Mutations in a minibinder designed against a Weissella DUF1810 protein

The target is a DUF1810 domain-containing protein from Weissella, and the sequence used here may represent one domain of it. The binding site is largely helical and rich in charged side chains, interspersed with aromatic and aliphatic ones.

Target sequence: MDEALANDIKRFILAQDEANSFQTAVDELTAGKKDSHWMWWVFPQLRALGTSERAVYYGLADVDEARAYLANDTLQERLLKVTNIVLGLTTTDIEAVFGDVDARKLQAAWTLFEAVATDKTPFATGLDRYFDGERHSATLAEI

Starting minibinder, 84 residues: QRKMTAKEREAFRKRRYIFMEFMQNVPKAAAKDDDEAYDKAWEEFLASKSPEELDELYAKAAALYEKQEKKVDKKQKKNKKKKQ

A model of the two together, with the target as the first chain:
């Protein structure tokens, strides 16, 4: 793996650790409602999809950086943790949990990580459960 | 698969480092869910800096980022030790 890519993805750990942001995401998703601003560094999407500077900053540059994200043990563990929390919710109305905009970011993130992960199952299950199996078309167009 | 060139990655890395410094100066109200206000503050921050100041910010941010990466590396090594 590229040493620079392995270092670049650490910005996500820094964002997640700041002000207990990752635990906030865990708590809110467990309660079934996203209330705080953590989407960009908990469920990242490709940089090409970003329309704001924060979306670009926390955007994954390409599939190689997405692979580097999953190769980091902490980021992989955290992504799987929050994905499994969402999969355990009783509702299937994902827009009620995330809001419309962030639900699309979730779809984009799961599409990207399904494409690059060795074990695709949690991401595919989420896409099937909450998006009728539909992958995020803009993400597919960029990979 | 689509990949960034080395030149593109370096330009992206420089932009990220300067943006990291900007985030230390952003008011909390602008950091909320108002992307338009946040992006306006970013544009104003950039416009307030000369090219030389941007280079200095990049160098300072790179040094800080390296220090923060060492903290992350230490935490990850501790976590791997726990899982063994």
């Amino acid at each position: 793996m590229d040493e620079a890519l392995a270092n670049d993805i650490k910005r996500f750990i820094l964002a997640q650790d700041e002000a207990n942001s990752f635990q906030t995401a865990v708590d809110e998703l467990t309660a079934g409602k996203k209330d705080s601003h953590w989407m960009w560094w908990v469920f990242p999407q490709l940089r090409a999809l970003g329309t704001s500077e924060r979306a670009v900053y926390y955007g994954l540059a390409d599939v190689d950086e997405a692979r580097a994200y999953l190769a980091n043990d902490t980021l992989q563990e955290r992504l799987l943790k929050v994905t499994n929390i969402v999969l355990g919710l009783t509702t299937t109305d994902i827009e009620a949990v995330f809001g419309d905009v962030d639900a699309r970011k979730l779809q984009a993130a799961w599409t990207l990580f399904e494409a690059v992960a060795t074990d695709k199952t949690p991401f595919a299950t989420g896409l099937d459960r909450y998006f009728d199996g539909e992958r995020h078309s803009a993400t597919l167009a960029e990979i | 698969q689509r990949k960034m060139t080395a030149k593109e990655r370096e330009a992206f890395r420089k932009r990220r480092y300067i943006f990291m410094e900007f985030m230390q100066n952003v008011p909390k109200a602008a950091a909320k869910d108002d992307d338009e206000a946040y992006d306006k503050a970013w544009e104003e921050f950039l416009a307030s800096k000369s090219p030389e100041e941007l280079d200095e910010l990049y160098a300072k941010a790179a040094a800080l980022y390296e220090k923060q990466e060492k903290k992350v590396d230490k935490k990850q090594k501790k976590n791997k030790k726990k899982k063994q």

The binder's first helix lies against target D8, R11, R47, E53 and Y57, its middle helices meet target H37, S52 and R54, and its fourth helix runs from target N7 and L14 toward E77. All structures, and all gains, losses and neutral effects described here, come from calculation rather than experiment. Mutations always refer to the binder, and each variant is compared with its parent, the best design up to that point.

R13M+Q68H sharply decreases predicted affinity. In the parent, binder R13 forms a salt bridge with target D8 and binder Q68 rests against target L14. Methionine cannot supply that charge pairing, and histidine puts a rigid ring in place of a flexible amide. Either could matter, but the variant has no reliable pose from which to judge.

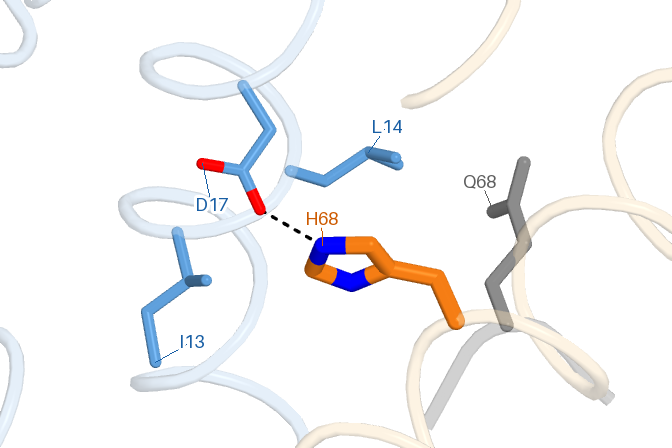
Q68H beside target I13, L14 and D17, with the old side chain in gray, the new one in orange and target residues in blue. The close-ups each come from a single predicted structure, whose polar contacts are dashed; the text follows the consensus of the predictions, so the two can differ.

K3Y+R16E is a poorer predicted binder, and its pose shifts. Binder position 3 gives up a salt bridge with target D64 for contacts with target A61 and D62. Binder position 16 still touches target Y57, but now pairs with target R54 instead of D8, while binder F19 loses target E53 and Y57. The new interactions apparently fail to repay those displaced.

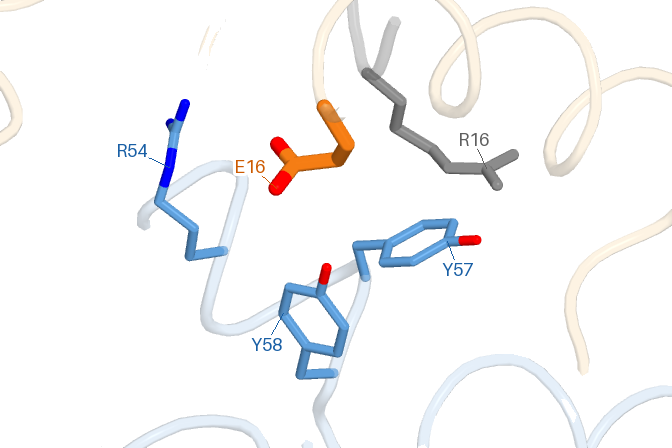
R16E with target R54, Y57 and Y58, the old binder overlaid on the new pose.

The calculation disfavors Q1L+Y38N. Binder Q1 has no persistent target contact, whereas binder Y38 lies against target R54. A short, polar asparagine would probably cover less of that arginine, although the variant's placement is too uncertain to confirm this.

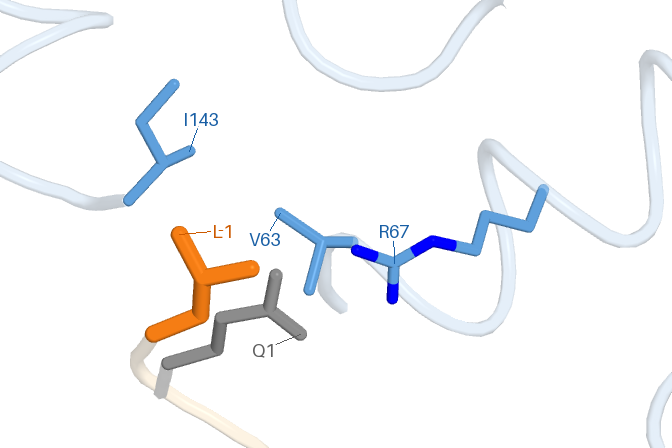
Q1L with target V63, R67 and I143.

With K3R+Y38M, predicted affinity increases. Binder R3 keeps the salt bridge to target D64, despite lying near the positive target R67, and binder M38 preserves the packing against target R54. Elsewhere, binder M4 reaches target R47, binder D35 hydrogen bonds to target S52, and binder Y65 settles against target N7. Both mutations retain their position's role, and the benefit cannot be assigned to either alone. This variant becomes the parent.

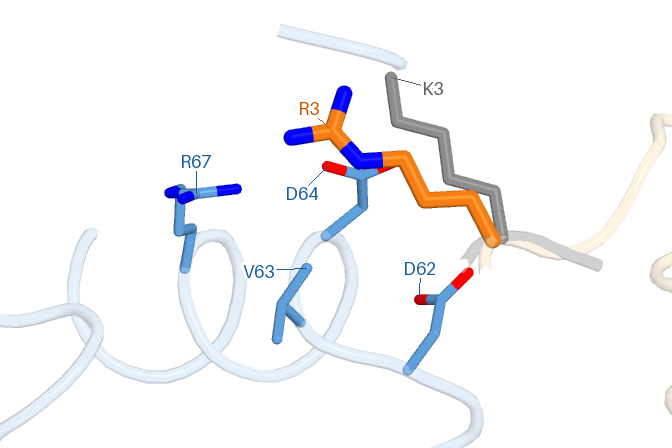
K3R with target D62, V63, D64 and R67.

R9Q+R13E is a much poorer predicted binder. The parent's R9 touches target L5 and pairs with target D62, while its R13 pairs with target D8. The variant adopts a different pose, with binder Q9 bonding to the backbone of target N7 and binder E13 meeting target L14 and Y57. Removing positive charge opposite these aspartates plausibly unseats the first helix.

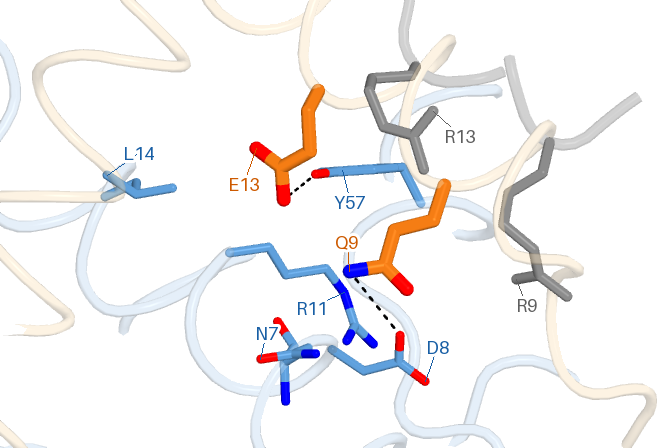
R9Q+R13E with target N7, D8, R11, L14 and Y57, the old binder overlaid on the new pose.

Predicted affinity decreases steeply for R9S+Y65S, which yields no dependable pose. Besides losing the R9 side chain, the binder loses Y65, which hydrogen bonds to the backbone of target N7, D8 and R11 and lies against target L14. Serine retains a hydroxyl but has neither the reach nor the surface of tyrosine, so both mutations may remove an anchor.

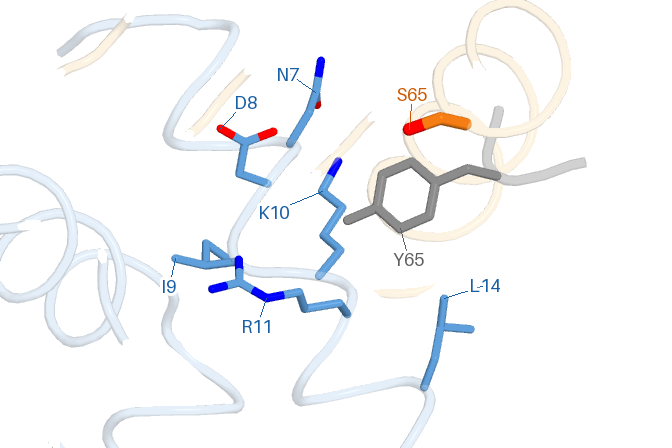
Y65S with target N7, D8, K10, R11 and L14, the variant overlaid on the earlier pose.

F12M+D73E is strongly disfavored by the calculation. Binder M12 retains the phenylalanine's contacts with target R47 and A61 but not V56, and binder E73 keeps the salt bridge to target K10. Binder R16 switches from target D8 to target E65, and binder M4 leaves target R47. A ring at position 12 may help organize this region, though these modest changes do not fully explain so large an effect.

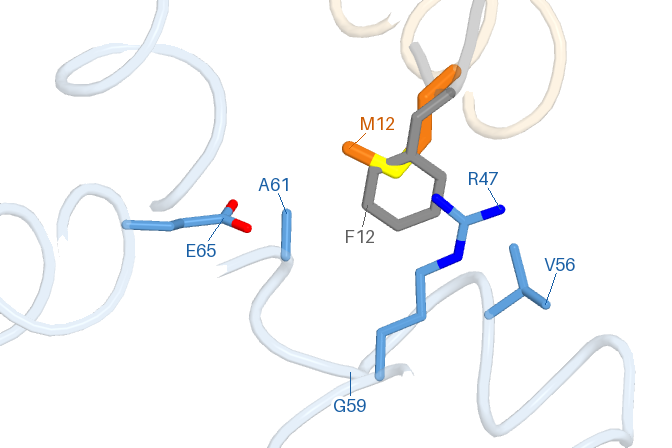
F12M with target R47, V56, G59, A61 and E65.

A31M+K75L also causes a large decrease in predicted affinity. Binder A31 only grazes target R54, whereas M31 lies against target H37 and bonds to it through the backbone. Binder L75 loses the lysine's salt bridge with target D17 and finds no lasting replacement. Binder Y65 also loses its contact with target L14 and its bond to the backbone of target R11, suggesting that the fourth helix is less well seated.

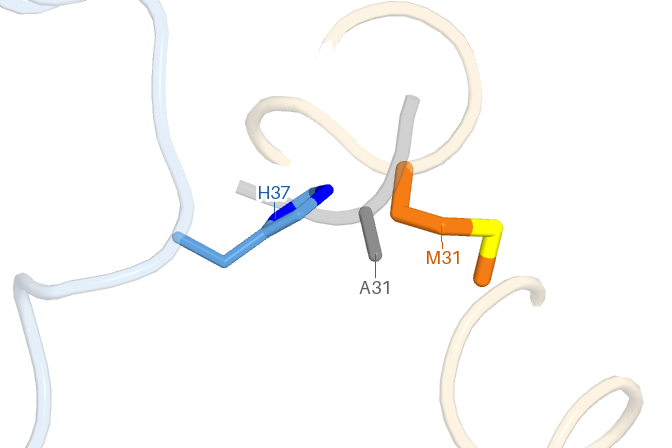
A31M with target H37, the old binder overlaid on the new pose.

E69Q+K83R leaves predicted affinity essentially unchanged, and the parent is retained. Binder Q69 still lies against target N7 and K10, but without the glutamate's hydrogen bond to the former or salt bridge to the latter. Binder R83 pairs with target E77 as the lysine did. The charge at position 69 therefore seems dispensable.

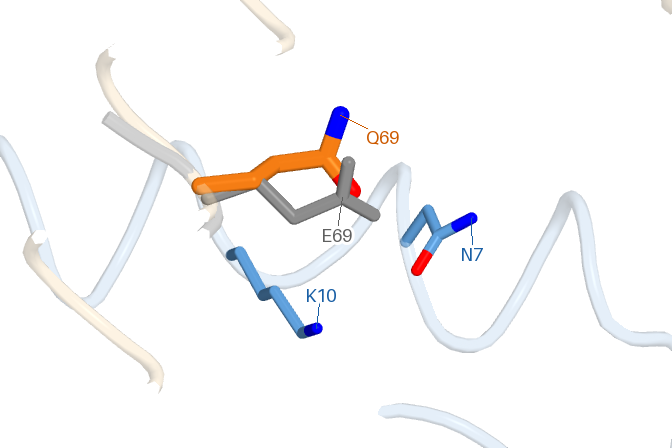
E69Q with target N7 and K10.

R9K+K83R is a far poorer predicted binder, with no well-defined pose. Since K83R was tolerated in the previous variant, suspicion falls on binder position 9, which faces target L5 and D62. Lysine preserves the charge but lacks arginine's reach and its flat, multiply hydrogen-bonding end group. Every replacement of R9 has accompanied a large predicted loss, consistent with a need for arginine itself.

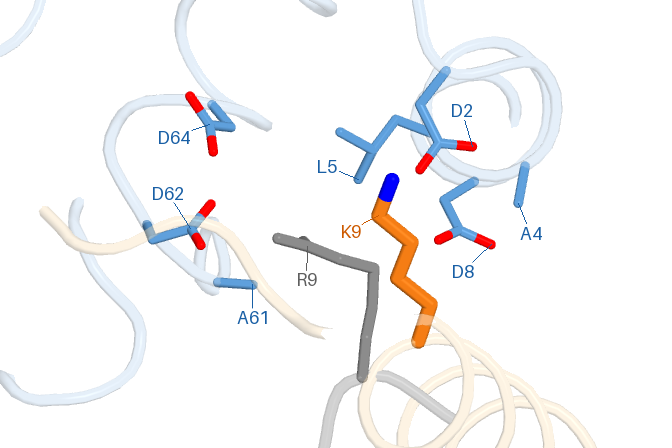
R9K with target L5, D8, A61, D62 and D64, the variant overlaid on the earlier pose.

The calculation heavily disfavors R16E+F19A and cannot place it reliably. In the parent, binder R16 pairs with target D8 and touches target R11 and Y57, while binder F19 spans target E53, R54 and Y57. Glutamate could repel target D8, and alanine removes most of the packing surface at position 19, but their effects cannot be separated.

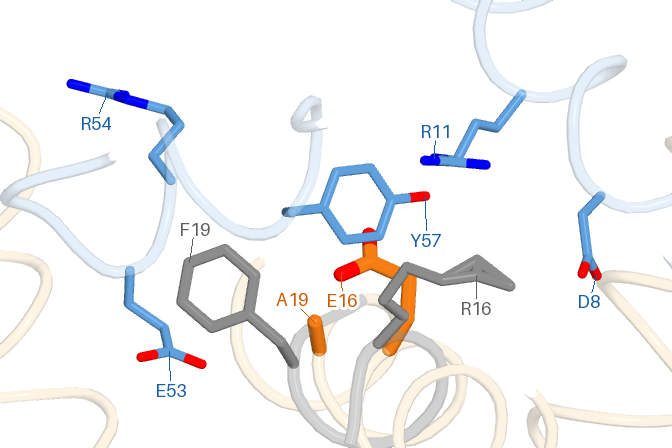
R16E+F19A with target D8, R11, E53, R54 and Y57, the variant overlaid on the earlier pose.

For R2H+R3K, predicted affinity decreases. Binder H2 rests on target E142, which R2 only brushed, and the restored K3 still pairs with target D64. However, binder M4 loses target R47, and binder R15 comes close to that same positive residue. This fits a preference for arginine at position 3, although the histidine may contribute.

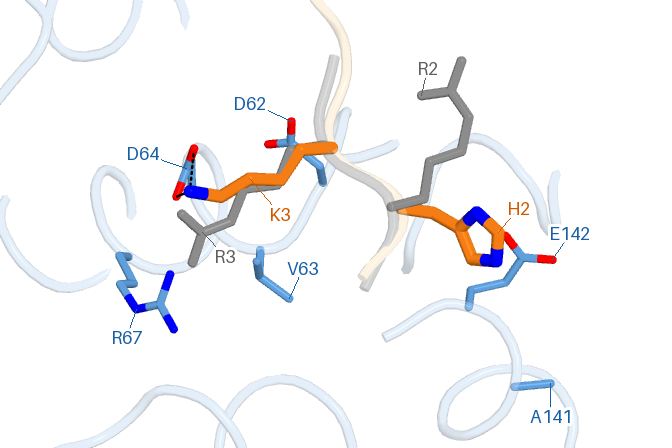
R2H+R3K with target D62, V63, D64, R67 and E142.

F12W+E69V is a better predicted binder. Binder W12 contacts target R47 and A61, though not V56, and binder V69 keeps the packing against target N7 and K10 without the glutamate's polar bonds. Binder M20 additionally reaches target Y57. A broad indole suits an arginine neighbor, and valine suits the aliphatic stem of a lysine, so either may help. Both mutations are carried forward.

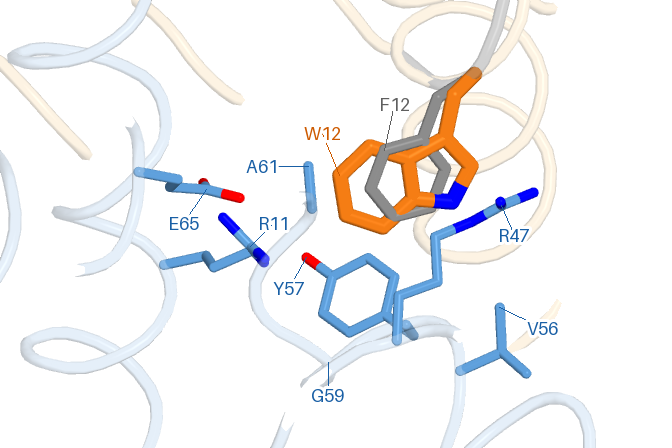
F12W with target R11, R47, V56, Y57 and A61.

The calculation favors Q1S+R16A, which becomes the parent. Binder S1 rests against target I143, a contact that was marginal for glutamine. Binder A16 still touches target Y57, losing both the salt bridge to target D8 and the unfavorable proximity to target R11. Binder W12 now leaves target A61, lies against target D8 and R11, and hydrogen bonds to the backbone of target V56. Alanine plausibly makes room for the indole without the opposite charge that glutamate introduced, though the serine's share is unknown.

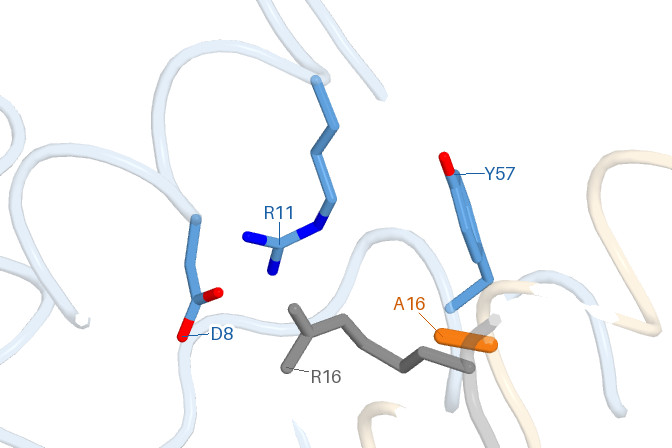
R16A with target D8, R11 and Y57.

M4A+F19Y has no appreciable effect on predicted affinity and is not adopted. Binder A4 loses the contact with target A61 but keeps its hydrogen bond to target D62, which is made by the backbone and needs no particular side chain. Binder Y19 covers target E53, R54 and Y57 just as phenylalanine does, suggesting that the ring matters more than the hydroxyl.

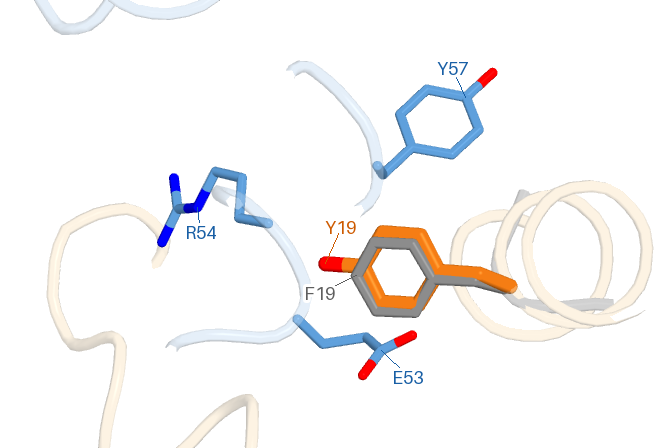
F19Y with target E53, R54 and Y57.

R2K+K78E is likewise neutral in the calculation, so the parent stands. Binder position 2 only skims target D62 and E142 with either side chain, and binder position 78 has no sustained target contact. Even a charge reversal appears to be tolerated at such a peripheral position.

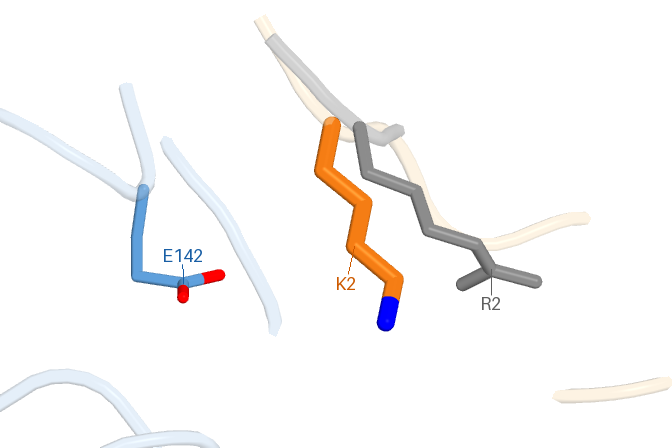
R2K with target E142.

The best design overall is thus the variant that introduced Q1S+R16A, which also carries K3R, F12W, Y38M and E69V. It is a much better predicted binder than the starting design, and its interface is modelled with confidence.

Final sequence: SRRMTAKEREAWRKRAYIFMEFMQNVPKAAAKDDDEAMDKAWEEFLASKSPEELDELYAKAAALYEKQVKKVDKKQKKNKKKKQ

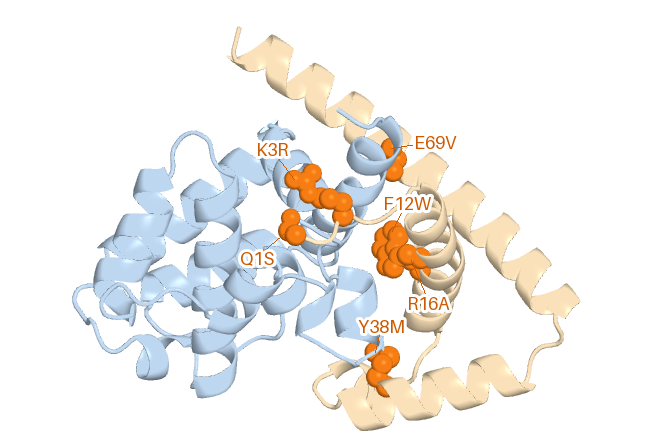
The whole final complex, with the target in pale blue, the binder in pale orange and side chains that differ from the start as orange spheres.

The predictions favor a binder whose first helix presents large aromatic side chains around a small one: tryptophan at 12 against target D8, R11 and R47, alanine at 16, and phenylalanine or tyrosine at 19 across target E53, R54 and Y57. They also favor binder arginines at 3 opposite target D64, at 13 opposite target D8, and at 9, although in the final model R9 touches target L5 without a persistent salt bridge. In the middle of the binder, D35, D39 and W42 maintain polar contacts with target S52, E53 and R54, but were never varied. Along the fourth helix, the preferred design keeps binder Y65 against the backbone of target N7, D8 and R11, a valine at 69, and complementary charges opposite target K10, D73 and E77.

The calculations argue against replacing binder R9, even with lysine, against glutamate at binder 13 or 16, and against removing the rings at binder 12, 19 or 65. They also disfavor asparagine at binder 38 and the pairing of methionine at 31 with leucine at 75. Because every variant combines two mutations, these preferences are inferences, firmest where a position was changed repeatedly with consistent results.